# A minibinder and its mutants against a TubC docking domain protein

The target was the TubC N-terminal docking domain-containing protein from *Paraburkholderia*.

Target sequence: MNIRDLIQEAKAAGVRLYLHDGKVKLRGDAEAMKALKPKLAPHKAAILAYLQDAEQQASEFWPWAPYLTTADVERFRTELVGIIEKLADMEHWPDEHRDDVLSRAIRGPLADLLPNLHHFNQRLTEATAQAAAREATKQRTWRFDR

Starting minibinder sequence: QFPFLDELRSKSPRLFKYLIPFAKSFFESAMDQGFSIEKIVKMISLFFGFDKEEAEEVVEYLMEKSGDFYEDLN

This is the structural model for those sequences.
């Protein structure tokens, strides 16, 4: 029996299989589930094993990190600090402001980590663009001011 | 029924309105990719800064609002 084909048949009918409390469960259209349960039930143990293996494999090959390890958190916080340091240098932040922002970046709640990384990446991009625009203006002025 | 989410909606309606679509998109993607409910709860807890009980409530809420039916295989 090819369990993958069986799960794909259920999916095509609008029925998803998932795990909860160590049990195989169904979600989707009520009529489709009623029709499919007799076909799925004899294979419950094989479906359970398949879904457990699929979860393990998905965790290994997830293209973005749906679960952050301690190493991931450390890597993202290191990147965030680096972005903040660059932005602080470009915008000439006073020491008090730099210390405040860095303190929140290093000791802040985990929930803020990725949003802060996105926010400060955007601010760095904007600051870089503004610096480039000012430099282009200076080059034009330089050519005409003696 | 959903005491954490009811309090969040009442006290921080903008945050509720912003967070729920993000959590829903994440939940549906993770379900479709084969993650268990327990794994999804842990991921939502970590990624959105909910404690375990709050994340469980969020997942339960999203399942209820999905419009799907849910049954055991038996």
């Amino acid at each position: 029996m090819n369990i993958r084909d069986l799960i794909q048949e259920a999916k095509a009918a609008g029925v998803r299989l998932y795990l909860h409390d160590g049990k195989v469960k169904l979600r989707g259209d009520a009529e489709a589930m009623k029709a499919l349960k007799p076909k799925l039930a004899p294979h419950k143990a094989a479906i359970l094993a398949y879904l457990q293996d699929a979860e393990q494999q998905a965790s290994e090959f997830w293209p973005w990190a749906p679960y952050l390890t301690t190493a991931d958190v450390e890597r993202f916080r290191t990147e965030l600090v680096g972005i903040i340091e660059k932005l602080a240098d470009m915008e000439h932040w006073p020491d008090e402001h730099r210390d405040d922002v860095l303190s929140r970046a290093i000791r802040g709640p985990l929930a803020d980590l990725l949003p802060n990384l996105h926010h400060f990446n955007q601010r760095l991009t904007e600051a870089t663009a503004q610096a480039a625009a000012r430099e282009a203006t200076k080059q034009r002025t330089w050519r005409f001011d003696r | 029924q959903f005491p954490f989410l009811d309090e969040l909606r009442s006290k921080s309606p903008r945050l509720f309105k912003y967070l729920i679509p993000f959590a829903k998109s994440f939940f549906e993607s993770a379900m479709d990719q084969g993650f268990s409910i327990e794994k999804i709860v842990k991921m939502i807890s970590l990624f959105f800064g909910f404690d375990k009980e709050e994340a469980e409530e969020v997942v339960e809420y999203l399942m209820e609002k999905s419009g799907d039916f849910y049954e055991d295989l038996n």

All structures and binding outcomes described here were predicted by computation, not measured.

## 1. Glutamate 71 to phenylalanine

With the starting design as the baseline, changing glutamate 71 to phenylalanine kept predicted affinity about level. In the binder's strand, Glu71 had formed a salt bridge with target Lys37. The ring gave this up but lay against target Lys34, retaining the contact with target Met33 and the backbone hydrogen bond to target Leu26. Binder Phe22 also met target Tyr67. New packing may have offset the lost charge pair, and the starting design remained the incumbent.

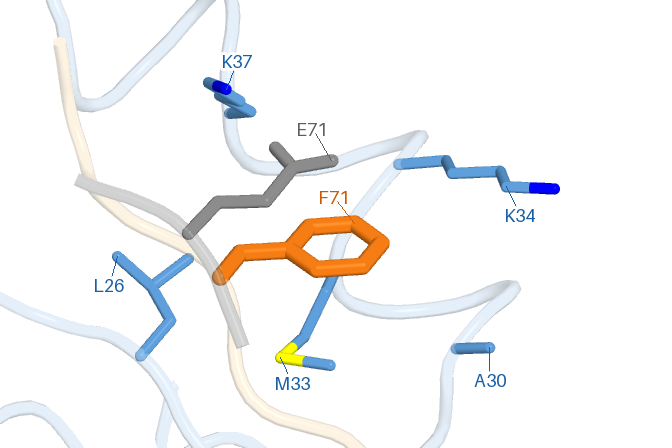
Binder glutamate 71 (gray) to phenylalanine (orange), with target Leu26, Met33, Lys34 and Lys37 in blue. Here and below, any dashes link polar atoms that lie close in one sampled model; the text goes by what most predictions agree on, which may be fewer bonds.

## 2. Phenylalanine 26 to valine and serine 36 to tyrosine

With phenylalanine 26 changed to valine and serine 36 to tyrosine, the mutant was predicted to be a far inferior binder. Phe26, in the binder's second helix, had rested on target Trp64, while the loop residue Ser36 had touched target Leu19 and hydrogen-bonded to target Glu55. The mutant could not be placed reliably on the target. Lost aromatic packing or a crowded loop might have been responsible, but the two effects could not be separated.

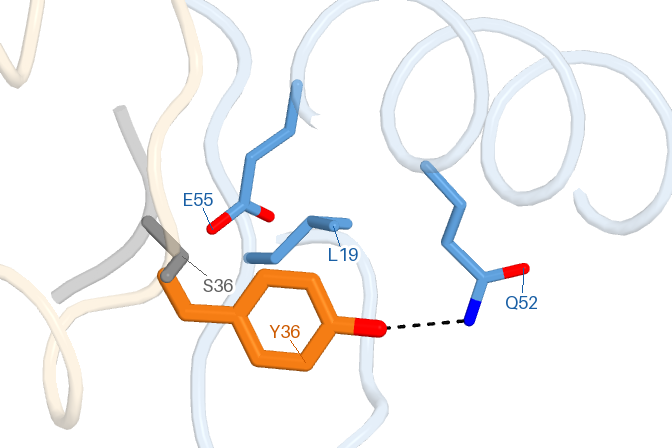
Binder serine 36 to tyrosine, with target Leu19, Gln52 and Glu55.

## 3. Methionine 63 to lysine

Swapped into the incumbent, the change of methionine 63 to lysine impaired predicted binding. From the binder's fourth helix, Met63 had packed against target Tyr18. Lysine only grazed that ring, and the binder shifted, with its Glu71 now also packing against target Lys37. The aromatic surface apparently suited an uncharged, hydrophobic neighbor better.

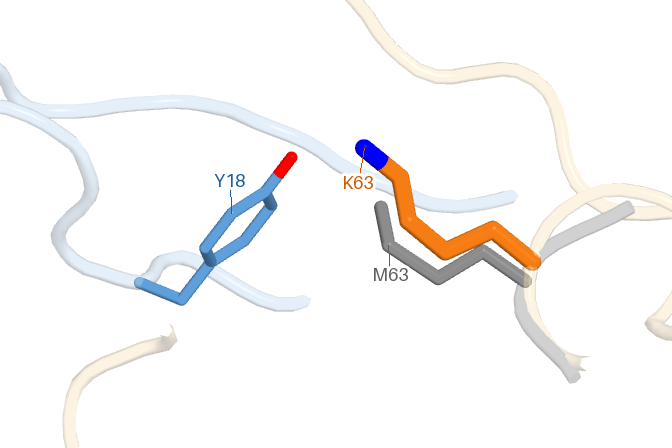
Binder methionine 63 to lysine beside target Tyr18, with the earlier binder overlaid on the new pose.

## 4. Aspartate 32 to tyrosine

Relative to the incumbent, changing aspartate 32 to tyrosine left computed affinity near baseline. Asp32, in the binder's second helix, had formed salt bridges with target Lys11 and Arg16. Tyrosine lay against both and hydrogen-bonded through its backbone to that lysine, while binder Ser29 reached target Tyr67. These contacts seemingly compensated for the charge pairs, but the change was not kept.

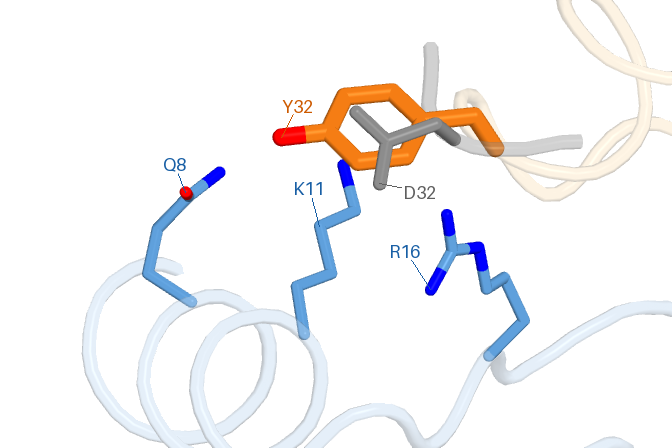
Binder aspartate 32 to tyrosine, with target Gln8, Lys11 and Arg16.

## 5. Tyrosine 70 to glutamate

With tyrosine 70 changed to glutamate, the mutant was modelled as an inferior binder. In the binder's strand, Tyr70 had covered target Tyr18 and Arg27. Glutamate could in principle have paired with the arginine, but no dependable binding arrangement emerged, suggesting that charge was a poor substitute for the broad ring.

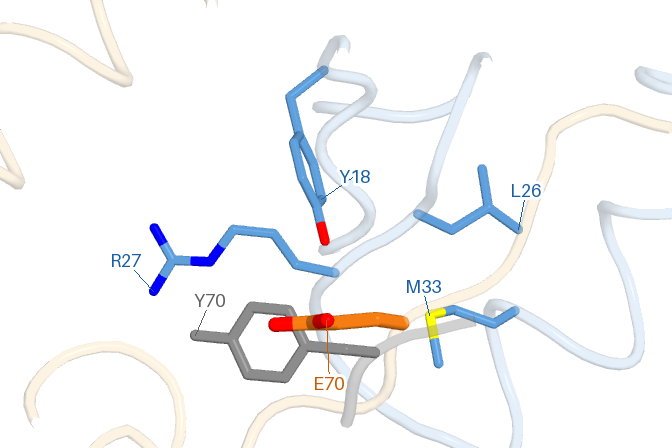
Binder tyrosine 70 to glutamate near target Tyr18 and Arg27, with the mutant overlaid on the earlier pose.

## 6. Tyrosine 18 to lysine and aspartate 72 to glutamine

Introduced together, the changes of binder tyrosine 18 to lysine and aspartate 72 to glutamine boosted predicted binding. Position 18, in the second helix, had no persistent target contact before or after. In the strand, Asp72 had formed a salt bridge with target Lys25 and a backbone hydrogen bond to target Lys37; Gln72 instead lay against target Lys23 and Lys25.

The binder shifted, bringing its Ser29 onto target Tyr67 and its Leu73 onto target Leu26, while its Asp32 lost the salt bridge to target Lys11. Neither change could be credited alone, and both passed into the new incumbent.

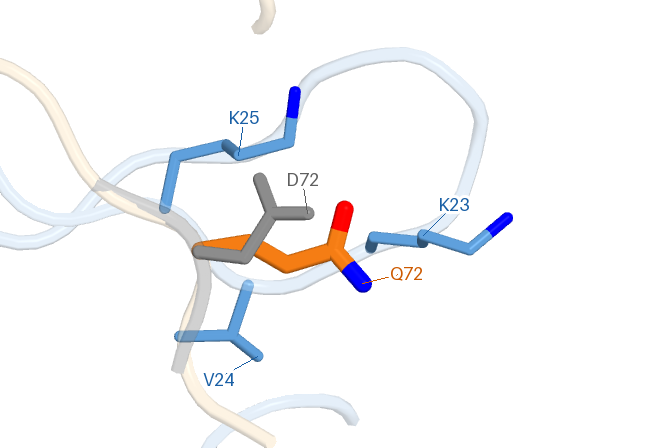
Binder aspartate 72 to glutamine near target Lys23, Val24 and Lys25, with the earlier binder overlaid on the new pose.

## 7. Glutamate 7 to tryptophan

Against the new incumbent, changing glutamate 7 to tryptophan held predicted affinity about level. Glu7, in the binder's first helix, had no lasting partner on the target, and tryptophan merely brushed target Gln122, probably burying too little surface to matter. A salt bridge appeared between binder Lys18 and target Glu79, but the mutant was set aside.

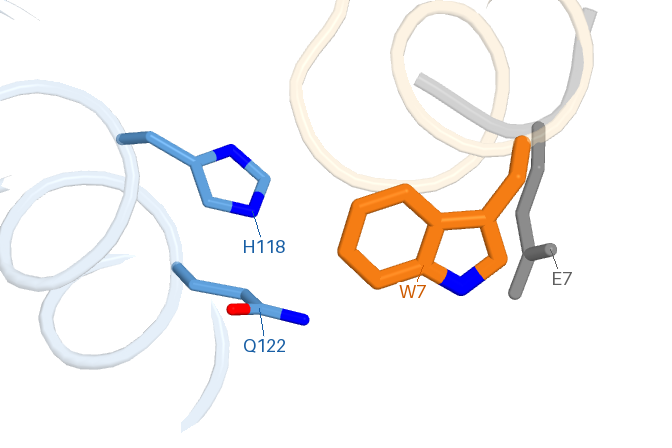
Binder glutamate 7 to tryptophan near target His118 and Gln122, with the earlier binder overlaid on the new pose.

## 8. Phenylalanine 26 to isoleucine

With phenylalanine 26 changed to isoleucine, the mutant was predicted to be a roughly equivalent binder. In the incumbent, Phe26 rested on target Tyr67. Isoleucine found no regular contact, but the binder moved and its Tyr70 gained a hydrogen bond to target Arg27. The ring thus seemed dispensable in this background, although it stayed in the incumbent.

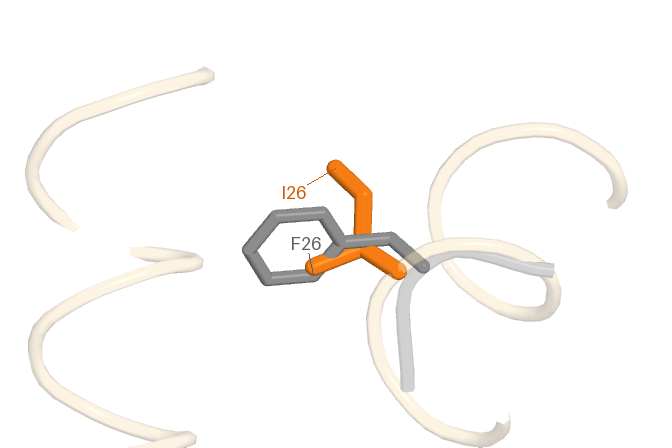
Binder phenylalanine 26 to isoleucine, with the earlier binder overlaid on the new pose and no target residue near enough to draw.

## 9. Glutamate 71 to phenylalanine in a new background

Swapped into this incumbent, the change of glutamate 71 to phenylalanine impaired modelled binding. The backbone bond to target Leu26 survived, but contact with target Met33 was lost, and the salt bridge to target Lys37 gave way to simple packing. The pose shifted, and binder Phe47 met target Trp62. The same change had been neutral in the first mutant, perhaps because there the ring still reached target Met33, and binder Asp72 offered target Lys37 another polar partner.

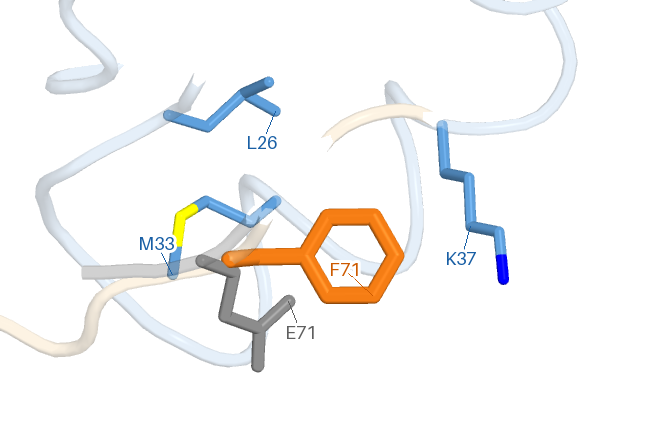
Binder glutamate 71 to phenylalanine, with target Leu26, Met33 and Lys37.

## 10. Serine 66 to glutamine

With the incumbent as the baseline, changing serine 66 to glutamine lowered predicted affinity sharply. Ser66, in the binder's fourth helix, had scarcely reached target Arg27; glutamine hydrogen-bonded to it, and the pose shifted. The added bond did not explain the loss, though the longer side chain may have disturbed an arginine already engaged by other binder residues.

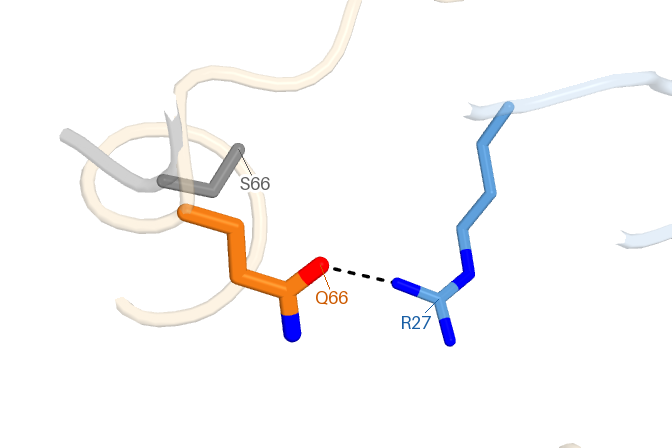
Binder serine 66 to glutamine, with target Arg27.

## 11. Lysine 18 to tyrosine and phenylalanine 35 to lysine

With lysine 18 returned to tyrosine and phenylalanine 35 changed to lysine, the mutant was computed to bind about as well as the incumbent. Binder position 18 lacked a stable target contact either way. The loop residue Phe35 had spanned target Ala58, Ser59 and Trp62, whereas lysine kept only the tryptophan. The binder shifted, and its Phe26 and Ser29 left target Tyr67. The contacts did not show why these losses were tolerated, and neither change was retained.

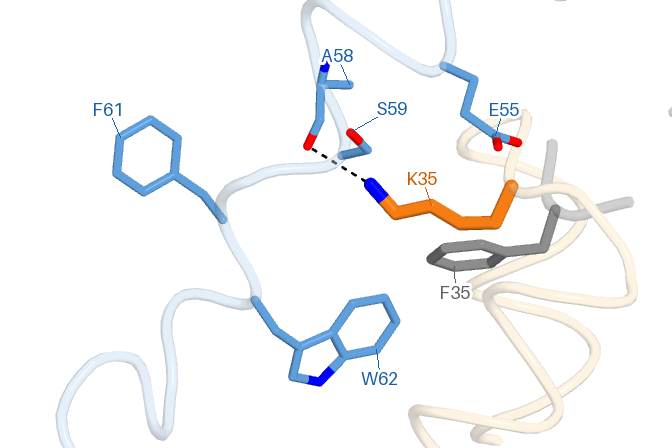
Binder phenylalanine 35 to lysine, with target Ala58, Ser59 and Trp62.

## 12. Phenylalanine 4 to tryptophan and aspartate 68 to leucine

Placed in the incumbent, the changes of phenylalanine 4 to tryptophan and aspartate 68 to leucine weakened predicted binding. Position 4, in the binder's first helix, lost a glancing contact with target Trp142. In the loop before the binder's strand, leucine still lay against target Arg27 and Gly28 but could not reproduce the aspartate's salt bridge to that arginine. The missing charge pair was a plausible cause, though it was not tested alone.

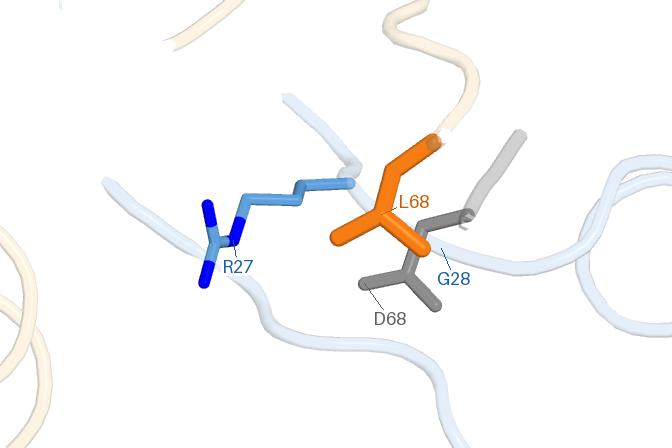
Binder aspartate 68 to leucine, with target Arg27 and Gly28.

## 13. Methionine 31 to phenylalanine

Compared with the incumbent, changing methionine 31 to phenylalanine raised predicted affinity. From the binder's second helix, Met31 had contacted target Tyr18 and Arg27; phenylalanine kept both and added target Arg16. A flat ring probably suited this patch, since it can lie against both aromatic and guanidinium groups. Elsewhere, binder Leu15 met target Asn121, binder Lys18 formed a salt bridge with target Glu79, and binder Gln33 hydrogen-bonded to target Tyr67. The mutant became the incumbent.

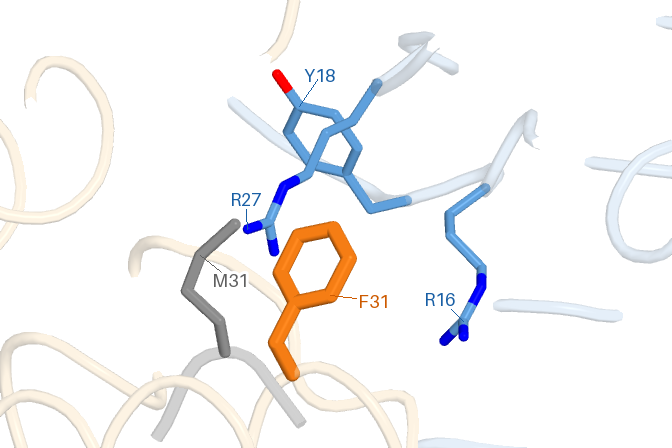
Binder methionine 31 to phenylalanine, with target Arg16, Tyr18 and Arg27.

## 14. Leucine 46 to lysine

With leucine 46 changed to lysine, the mutant was predicted to be a superior binder. Leu46, in the binder's third helix, had only skimmed target Pro115, and lysine made similarly faint contact with target Trp64 and Pro115. Farther away, binder Arg14 gained a salt bridge with target Glu79, and binder Glu54 gained hydrogen bonds to target His118 and Gln122, while binder Ser29 and Gln33 released target Tyr67. The benefit therefore appeared indirect. The change was carried forward.

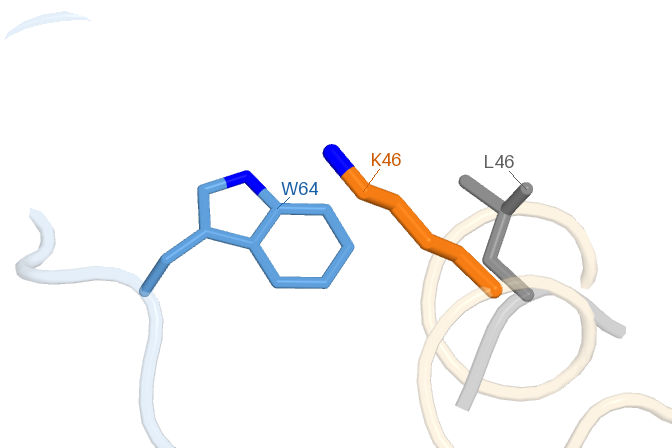
Binder leucine 46 to lysine, with target Trp64.

## 15. Lysine 18 to glutamate

Swapped into the incumbent, the change of lysine 18 to glutamate impaired computed binding. Binder Lys18 had lain against target Glu79, so the replacement brought two negative charges together. Repulsion was the likely cost, which added packing between binder Arg14 and the same target glutamate did not appear to offset.

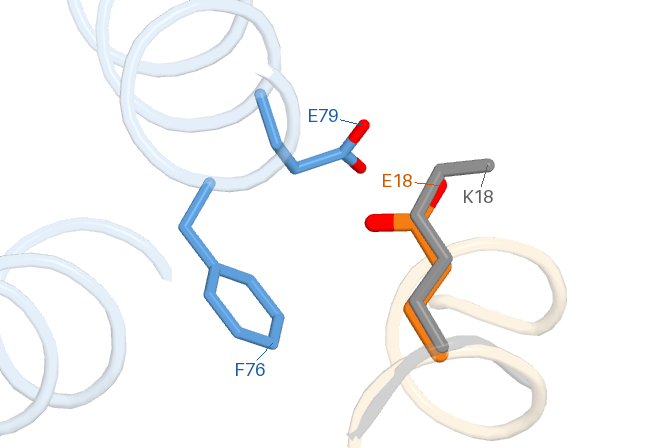
Binder lysine 18 to glutamate, with target Phe76 and Glu79.

## 16. Alanine 30 to threonine

Against the incumbent, changing alanine 30 to threonine kept predicted affinity near baseline. In the binder's second helix, Ala30 had hardly touched target Trp62, whereas the larger threonine packed against it. There seemed to be room for extra bulk but little reward for it, and alanine stayed.

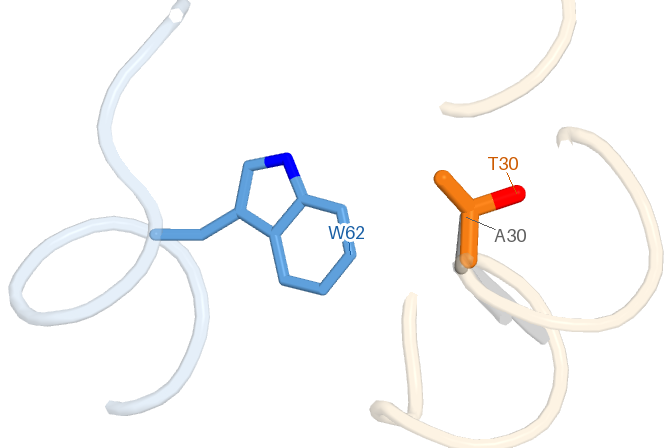
Binder alanine 30 to threonine, with target Trp62.

## 17. Phenylalanine 47 to asparagine

With phenylalanine 47 changed to asparagine, the mutant was modelled as an essentially equivalent binder. Phe47, in the binder's third helix, had rested on target Pro66. Asparagine contacted target Ala65 and Pro66 and hydrogen-bonded to the backbone of target Trp64, while binder Phe26 also reached target Ala65. This target loop apparently accepted either a ring or a small amide. The change was not adopted.

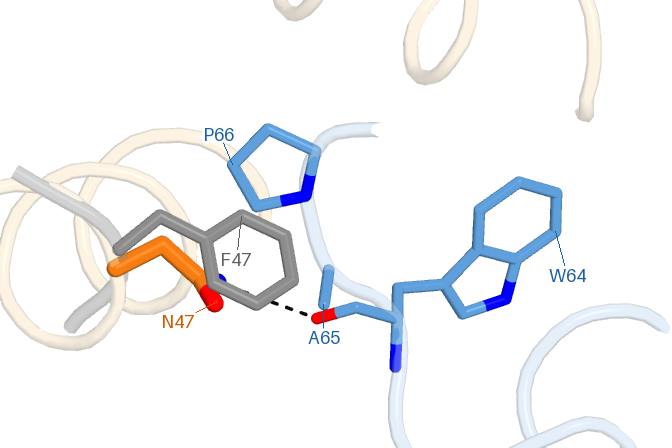
Binder phenylalanine 47 to asparagine, with target Trp64, Ala65 and Pro66.

## The best design and what the predictions favored

Mutant 14 ranked highest in the series, with a confidently modelled interface and far better predicted binding than the start. It carried tyrosine 18 to lysine, methionine 31 to phenylalanine, leucine 46 to lysine and aspartate 72 to glutamine.

Final sequence: QFPFLDELRSKSPRLFKKLIPFAKSFFESAFDQGFSIEKIVKMISKFFGFDKEEAEEVVEYLMEKSGDFYEQLN

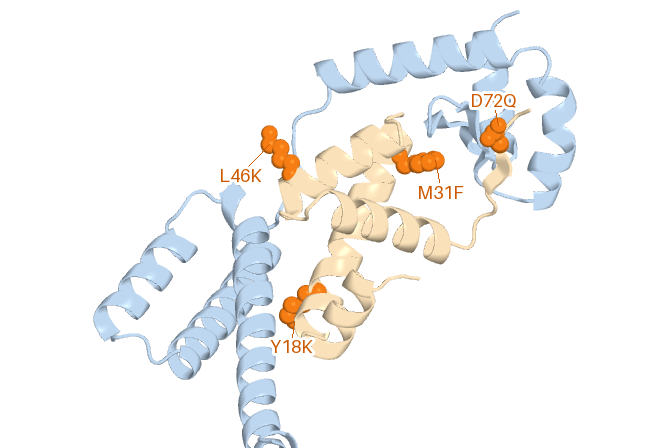
The final complex, with the target in pale blue, the binder in pale orange and side chains that differ from the start as orange spheres.

The predictions favored a binder that paired with the target's strand. The backbones of binder Phe69, Glu71 and Leu73 bonded to target Gly28, Leu26 and Val24, respectively, and the side chain of binder Leu73 nestled against a largely hydrophobic patch including target Leu40 and Ala41. Binder Ile37 added backbone pairing with target Leu19, next to the small, polar binder Ser36, which held target Glu55.

Around target Arg16, Tyr18 and Arg27, the favored binder residues were aromatic at 31 and 70 and hydrophobic at 63, bordered by acids at 28, 32 and 68, although tyrosine served about as well at 32. Near target Glu79, the best design presented positive charges at 14 and 18. Binder Phe22 and Phe48 covered target Leu114, though neither was varied. Lysine was preferred to leucine at binder position 46, while positions 7, 26, 30 and 47 each tolerated a substitution without gain.

The predictions argued against lysine at binder position 63, glutamate at 18 or 70 and, most strongly among single changes, glutamine in place of the small Ser66. Glutamate was safer than phenylalanine at 71. Valine 26 with tyrosine 36 was heavily disfavored, and tryptophan 4 with leucine 68 also lost ground, though each was judged only as a pair.